Our target is a bacterial protein of the bifunctional nuclease family, or possibly a single domain of it. The site combines a set of strands, where nonpolar side chains lie among a few polar ones, with helices near the end of the chain.

The target sequence is: MKQAEVIGILLDENSKVPIVVLKTLEDNMQLPIWIGPVEAMAIQNALDNVEPARPMTHDLIKEILFGLDVKVERVVITSLTDNTFYANLVLNSKGNEVIIDSRPSDAIAIALRTNSPIFIKEEVFETLKKEMDPDKRLSDYLDSLSPEDFGKYKM

We begin with a helical minibinder of 68 residues: NRRAESERRIQRALRIFRRAMRAWRASPKGRRLGPRATEQVRQRAFAIVALELPDPDELQELLRRIAQ

The predicted pose of the binder on its target:
């Protein structure tokens, strides 16, 4: 796994959808992830150390974990499958490891609030870097797509 | 110099991205599948070319040029 840091939030001017950018510490690889506007705000607030006027959901989650004496050990961006990035929250509850499936945006927002390290599994980059030539990687990706990849989520 | 190297990386990334999107839109899958599928392909294509850009400012500039 490669440790990463949050570089910031960019705006995709075409779609008006925010993008969180991760950058690996070892080799400076950048990974853009399109996220929702509420989650982008949560990430940006954490980056800026802003205390919001009302408690945000991710702040409440942090407080619940604190109240239960549960530590966030790390966040892991685990895979890119069917055009979706997946993440895990890795928790420690009384010496026991607990792994929670999460959207990358929520996991990142929590990691920033708990000062927990963020990692990206090598397979995420391997999926993007199958070939050394970016033209071939895009061609292989486009050839791999099926209608099921686009219709099996929240519609 | 650094600016010239950065410009070359951005231009290459832009060229690859645009070629991929043209190929997608011309393909049977691209013609059959709707705007949501095309948006997902666009995001994936951007992530692939972003691997070749070491500077966050280059990513921001690439996004700007794609929007043009």
């Amino acid at each position: 796994m490669k440790q990463a840091e949050v570089i910031g939030i960019l705006l995709d001017e075409n779609s008006k959808v925010p993008i969180v950018v991760l950058k690996t510490l070892e080799d400076n690889m950048q990974l853009p992830i399109w996220i929702g506007p509420v989650e982008a705000m949560a990430i940006q607030n954490a980056l800026d150390n802003v205390e919001p006027a009302r408690p945000m959901t991710h702040d409440l989650i942090k407080e619940i974990l604190f109240g239960l004496d549960v530590k966030v050990e790390r966040v892991v961006i685990t895979s890119l499958t069917d055009n979706t990035f997946y993440a895990n929250l890795v928790l420690n509850s009384k010496g026991n490891e607990v792994i929670i499936d999460s959207r990358p945006s929520d996991a990142i927002a929590i990691a920033l609030r708990t000062n927990s390290p963020i990692f990206i599994k090598e397979e995420v980059f391997e999926t993007l870097k199958k070939e050394m030539d970016p033209d071939k990687r895009l061609s292989d990706y486009l050839d791999s797509l099926s209608p099921e990849d686009f219709g099996k989520y929240k519609m | 110099n650094r600016r010239a190297e950065s410009e070359r990386r951005i231009q290459r990334a832009l060229r690859i991205f645009r070629r991929a999107m043209r190929a997608w839109r011309a393909s049977p899958k691209g013609r059959r599948l709707g705007p949501r599928a095309t948006e997902q392909v666009r995001q994936r294509a951007f992530a692939i070319v972003a691997l070749e850009l070491p500077d966050p400012d280059e990513l921001q500039e690439l996004l700007r040029r794609i929007a043009q």

Every structure and outcome we discuss is a computed prediction, and none has been tested in the laboratory.

At the outset, the binder's third helix lies across target Pro32, Trp34 and Leu128. The following loop makes backbone hydrogen bonds with target Gln30, and the fourth helix covers target Ile7, Leu10, Ile19 and Val21. Each variant is built on the best design so far, which we call the baseline, and is compared with it.

## Leu63Ile

We start in the fourth helix with Leu63Ile, and predicted affinity is essentially unchanged. Leucine rests against target Leu10 and Ile19, whereas isoleucine, which branches closer to the backbone, keeps only Leu10. Contacts appear elsewhere, including a salt bridge from binder Arg12 to target Asp133, and these may offset the loss. We keep the leucine.

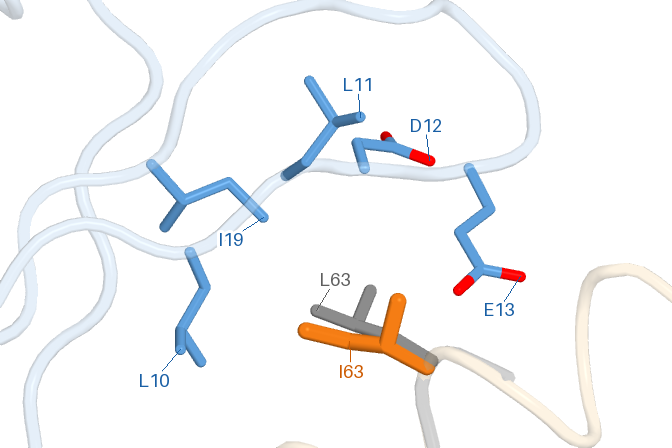
Leu63Ile is shown near target Leu10 and Ile19, with the old side chain in gray, the new one in orange and target residues in blue. In every panel, a dashed line is a polar contact in that particular model; the discussion ignores those that don't recur across predictions.

## Glu39Lys

Glu39Lys reverses a charge early in the third helix, and the variant ranks lower. You might expect the opposite, because the glutamate sits close to another negative charge, target Asp12. But the lysine forms no salt bridge with that aspartate and only grazes target Val17. Removing an apparent repulsion does not guarantee an attraction in its place, and Glu39 stays.

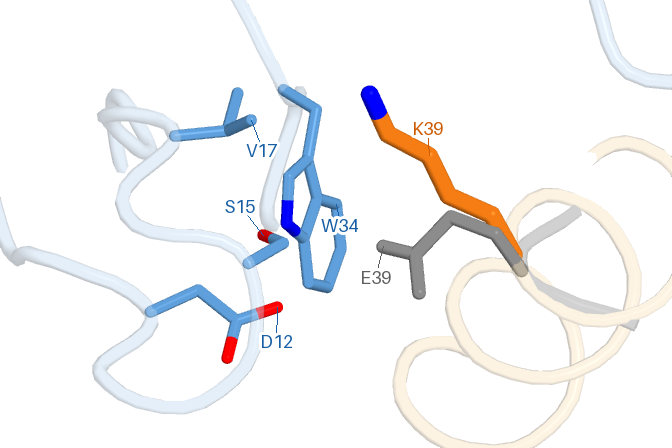
Glu39Lys appears with target Asp12, Ser15, Val17 and Trp34.

## Gln43Gly

One turn along the same helix, Gln43Gly is expected to reduce affinity sharply. The glutamine lies against target Trp34; with glycine, the binder can no longer be placed reliably on the target. Glycine both removes the side chain and makes a helix more flexible, and either could contribute. We discard this variant.

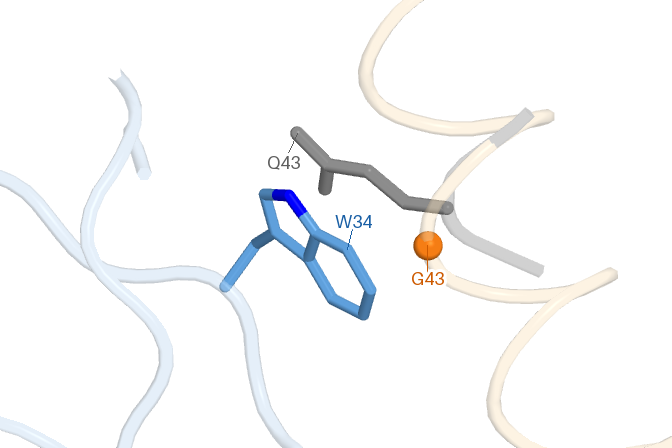
Gln43Gly is shown beside target Trp34.

## Lys29Glu

Lys29Glu, in the second helix, ranks about level with the baseline. Neither side chain holds a consistent contact with the target here, which may be why the charge reversal is tolerated. Binder Trp24 and Val41 pick up contacts with target Phe150, but to no clear advantage, so the lysine remains.

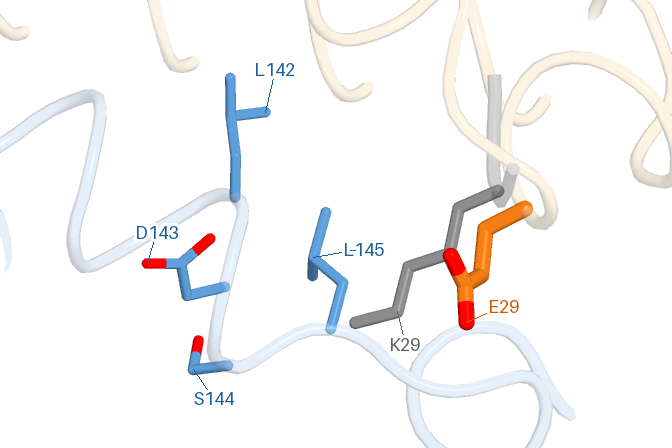
Lys29Glu is drawn with the target stretch from Leu142 to Leu145.

## Gln60Arg

Back in the fourth helix, we try Gln60Arg, and predicted affinity increases. Both glutamine and arginine lean on target Leu10, so the contacts alone do not explain the gain. Arginine's longer nonpolar stem may cover the leucine better, or its charge may suit the acidic residues nearby. This variant becomes our baseline.

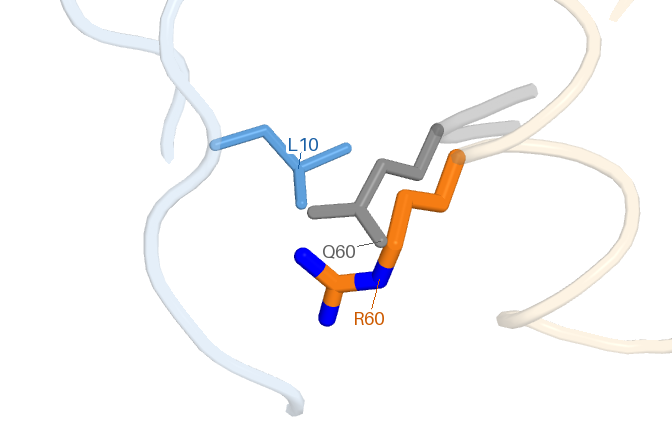
Gln60Arg is shown next to target Leu10.

## Glu39Arg

With Arg60 in place, Glu39Arg is strongly disfavored by the calculation. The like-charge pairing with target Asp12 disappears, yet arginine, for all its reach, finds no lasting partner on the target. Both positive residues have now done worse than glutamate at this position, and we leave the baseline alone.

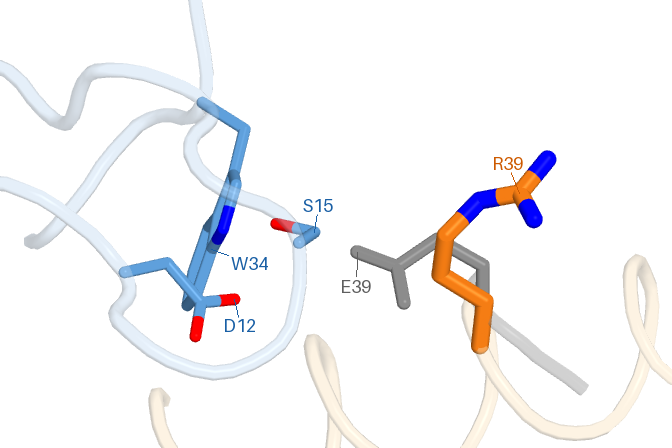
Glu39Arg appears with target Asp12, Ser15 and Trp34.

## Glu39Pro

At the same position, Glu39Pro ranks far lower. Proline also removes the negative charge near target Asp12, and it makes no stable contact of its own. It lacks the backbone amide hydrogen that helices use and might distort the third helix, although that cannot account for lysine and arginine. Again we keep glutamate.

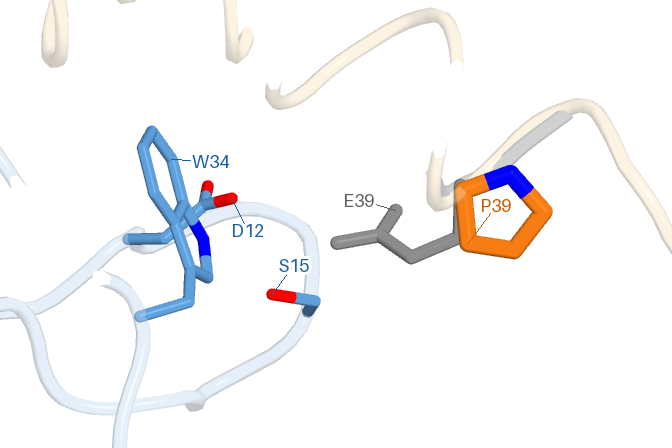
Glu39Pro is drawn alongside target Asp12, Ser15 and Trp34.

## Gln43Ala, Asp55Pro and Ala67Phe

Now three substitutions arrive together, Gln43Ala, Asp55Pro and Ala67Phe, and predicted affinity decreases steeply. In the baseline, Gln43 meets target Trp34, the loop residue Asp55 has a backbone hydrogen bond with target Gln30, and Ala67, near the end of the fourth helix, touches target Glu13.

The variant yields no trustworthy bound arrangement. Alanine might leave the tryptophan uncovered, proline might reshape the loop, and phenylalanine might crowd its neighbors, but we cannot separate these effects. None of the three is retained.

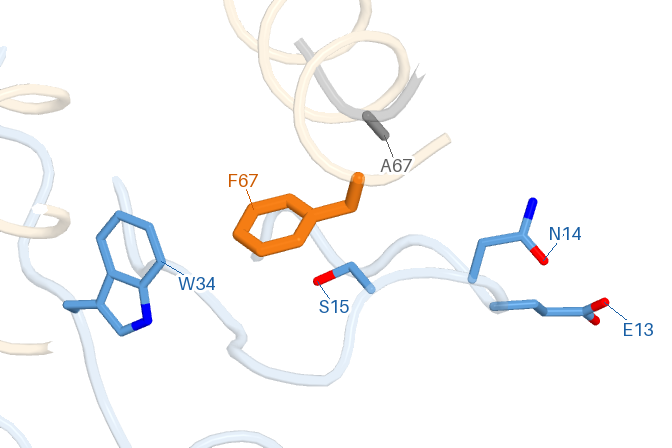
Ala67Phe is shown with target Glu13, Asn14, Ser15 and Trp34.

## Arg32Pro

Arg32Pro, at the end of the second helix, is expected to reduce affinity greatly. The arginine has no persistent target contact, while the proline just brushes target Phe150 and Gly151. Binder Ala37 also gains a contact with target Asp149, and binder Gln40 a backbone hydrogen bond with target Asn83. These additions do not explain the decline; more plausibly, proline disturbs the binder's own shape as it turns toward the third helix. Arg32 stays.

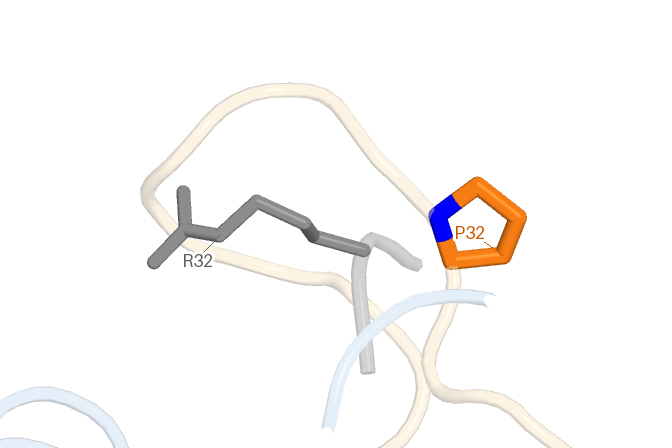
Arg32Pro is shown with the old binder laid onto the new pose and no target residue near enough to draw.

## Glu39Val

Next comes Glu39Val, which the calculation heavily disfavors. Valine takes the charge away from target Asp12 but settles against nothing on the target. So lysine, arginine, proline and valine all rank below glutamate, and the interface offers no clear reason. One inference fits all four: a negative residue near the start of a helix can stabilize it, and this one could also pair with binder Arg42, a turn away. We retain Glu39.

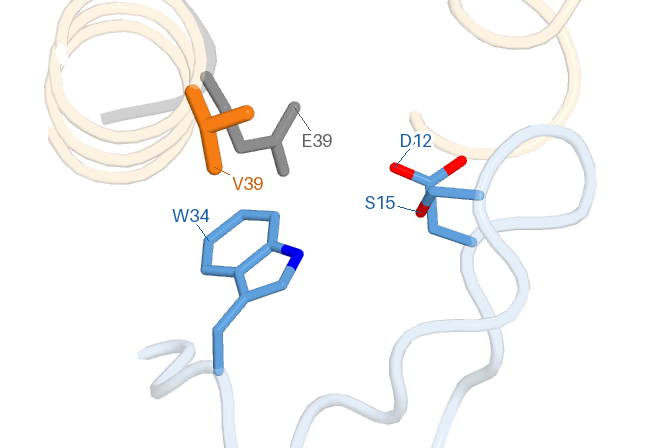
Glu39Val appears near target Asp12, Ser15 and Trp34.

## Ile16Val

In the first helix, Ile16Val leaves predicted affinity about where it is. Isoleucine makes only glancing contact with target Leu138, while the smaller valine sits against target Pro134 and Asp135. This part of the interface seems to accept either branched, nonpolar side chain, and the baseline keeps its isoleucine.

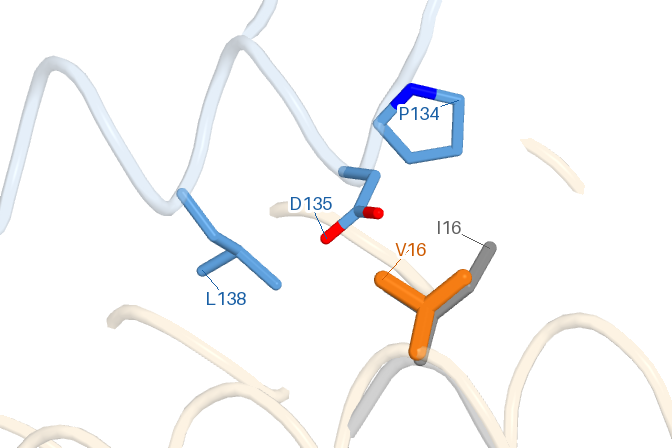
Ile16Val is drawn with target Pro134, Asp135 and Leu138.

## Leu59Gly

Leu59Gly, in the fourth helix, ranks much lower than the baseline. The leucine nestles against target Val21 and Gln30, and with glycine the calculation finds no convincing placement for the binder. We have probably opened a gap over the strands and may have loosened the helix too. The substitution is dropped.

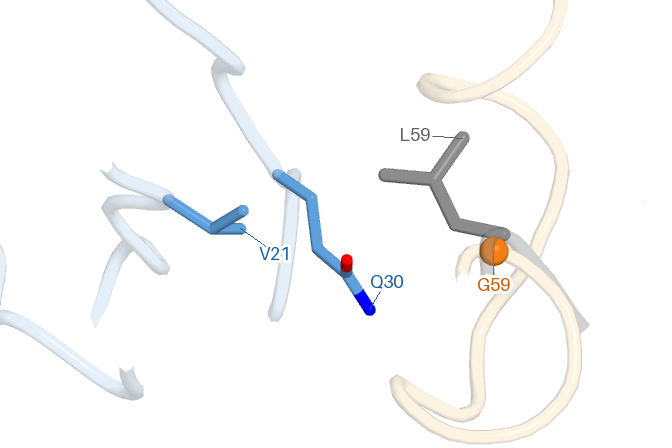
Leu59Gly is shown with target Val21 and Gln30.

## Leu59Glu

We stay here for Leu59Glu, and predicted affinity again decreases markedly. Where leucine had defined contacts with target Val21 and Gln30, the binder's whole position is now uncertain. Glutamate is comfortable in a helix, so flexibility alone is unlikely to explain both results. What the two variants share is the loss of a nonpolar side chain, and burying a charge against valine would add a further cost. Leu59 remains.

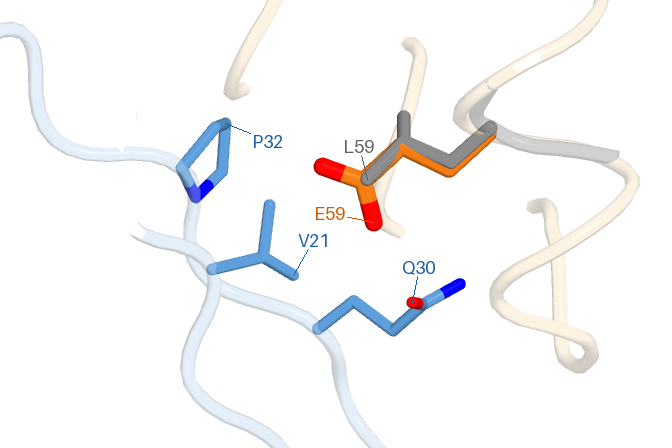
The Leu59Glu variant is laid onto the earlier design's pose, beside target Val21, Gln30 and Pro32.

## Arg44Met, Glu52Gln and Leu63Phe

The combination of Arg44Met, Glu52Gln and Leu63Phe is strongly disfavored by the calculation. In the third helix, Met44 preserves the arginine's packing against target Leu80 and Tyr141 but loses its hydrogen bond to target Asn83. At that helix's end, Gln52 trades a faint contact with target Met132 for packing against target Pro134. In the fourth helix, Phe63 keeps target Leu10, Asp12 and Ile19 and adds Leu11.

Further contacts appear, such as binder Phe46 with target Ile19, so extra packing is evidently no assurance of a better design. The lost hydrogen bond is a reasonable suspect, but no variant isolates it. We set all three aside.

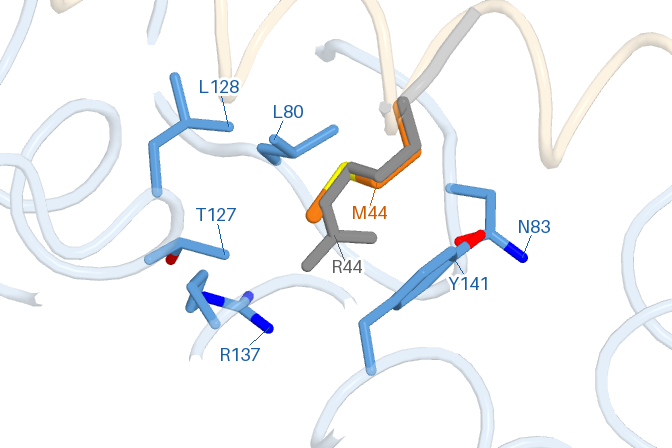
Arg44Met is shown among target residues including Leu80, Asn83, Leu128 and Tyr141.

## Gln43Arg, Ala47Thr and Ile48Thr

Gln43Arg, Ala47Thr and Ile48Thr, all in the third helix, are together expected to enhance affinity. Arg43 still lies against target Trp34, where its positive charge could interact favorably with the aromatic ring. Thr47 keeps alanine's contacts with target Pro32 and Leu128 while offering a little more bulk. Thr48 gives up isoleucine's contact with target Leu128 and instead forms a hydrogen bond with target Glu131.

Any of these could help, and the credit belongs to the group. All three join Arg60 in the new baseline.

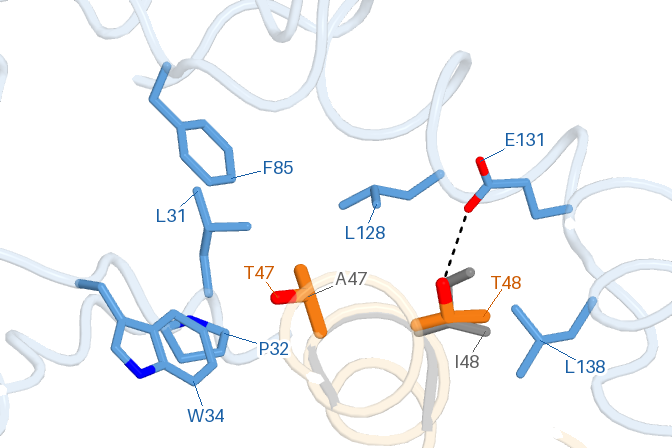
Ile48Thr and Ala47Thr appear with target residues including Pro32, Trp34, Leu128 and Glu131.

## Pro56Phe

At the start of the fourth helix we make Pro56Phe, and the variant ranks higher. Proline touches target Ile7 and Gln30. Phenylalanine spreads across target Ile7, Gly8, Leu10 and Val21, and makes a backbone hydrogen bond with Gln30. Since glycine has no side chain, target Gly8 probably leaves a hollow among its nonpolar neighbors that suits a flat ring. Nearby, binder Pro54 gains a backbone hydrogen bond with target Lys23, and binder Leu59 now reaches target Leu10. We carry this substitution forward.

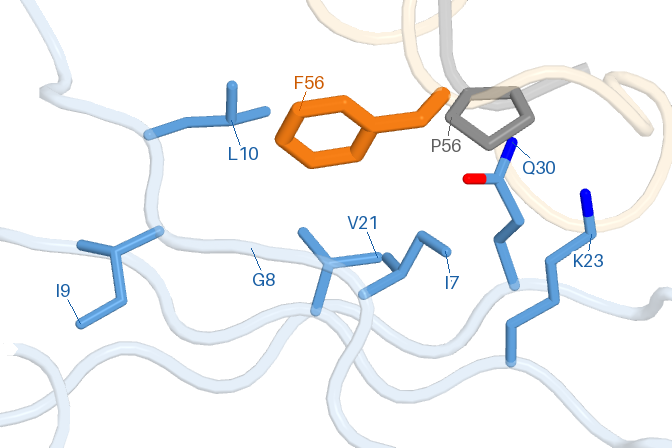
Pro56Phe is shown with target residues including Ile7, Gly8, Leu10, Val21 and Gln30.

## The final design and its interface

That last variant is our best overall. It carries Gln43Arg, Ala47Thr, Ile48Thr, Pro56Phe and Gln60Arg, ranks far higher than the starting design, and has a confidently predicted interface.

Its sequence is: NRRAESERRIQRALRIFRRAMRAWRASPKGRRLGPRATEQVRRRAFTTVALELPDFDELRELLRRIAQ

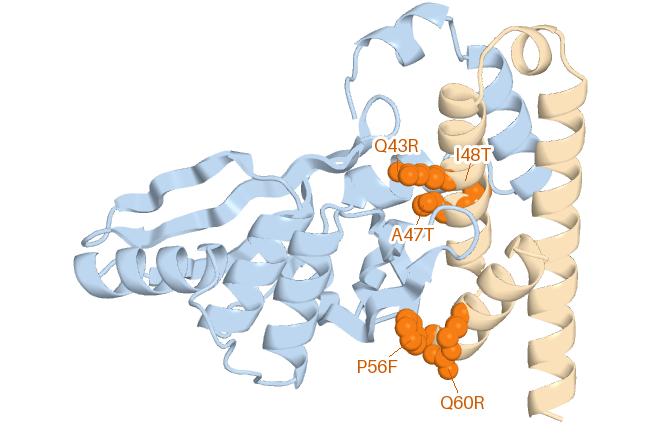
The whole final complex shows the target in pale blue and the binder in pale orange, with side chains that differ from the start as orange spheres.

So what does this target want? Over the strands bearing target Ile7, Leu10, Ile19 and Val21, the predictions favor nonpolar cover from the binder: an aromatic ring at 56, leucine at 59, and leucine or isoleucine at 63, with arginine alongside at 60. The preceding loop supplies backbone hydrogen bonds with target Lys23 and Gln30.

Along the binder's third helix, they favor a long side chain at 43 against target Trp34, with arginine there and threonines at 47 and 48 supported as a set. In the final model Thr48 rests against target Arg137 and Leu138, so its earlier hydrogen bond may not be essential. Binder Phe46 covers target Pro32 and Trp34, Leu51 meets target Phe125 and Leu128, and Arg44 hydrogen bonds to target Asn83. Binder Arg19, Arg42 and Glu52 form salt bridges with target Asp135, Asp12 and Arg137, respectively, though none of these is tested alone.

The predictions argue against glycine at binder position 43, glycine or glutamate at 59, and proline at 32. They also favor keeping Glu39 over every replacement tried, even with a like charge close by on the target.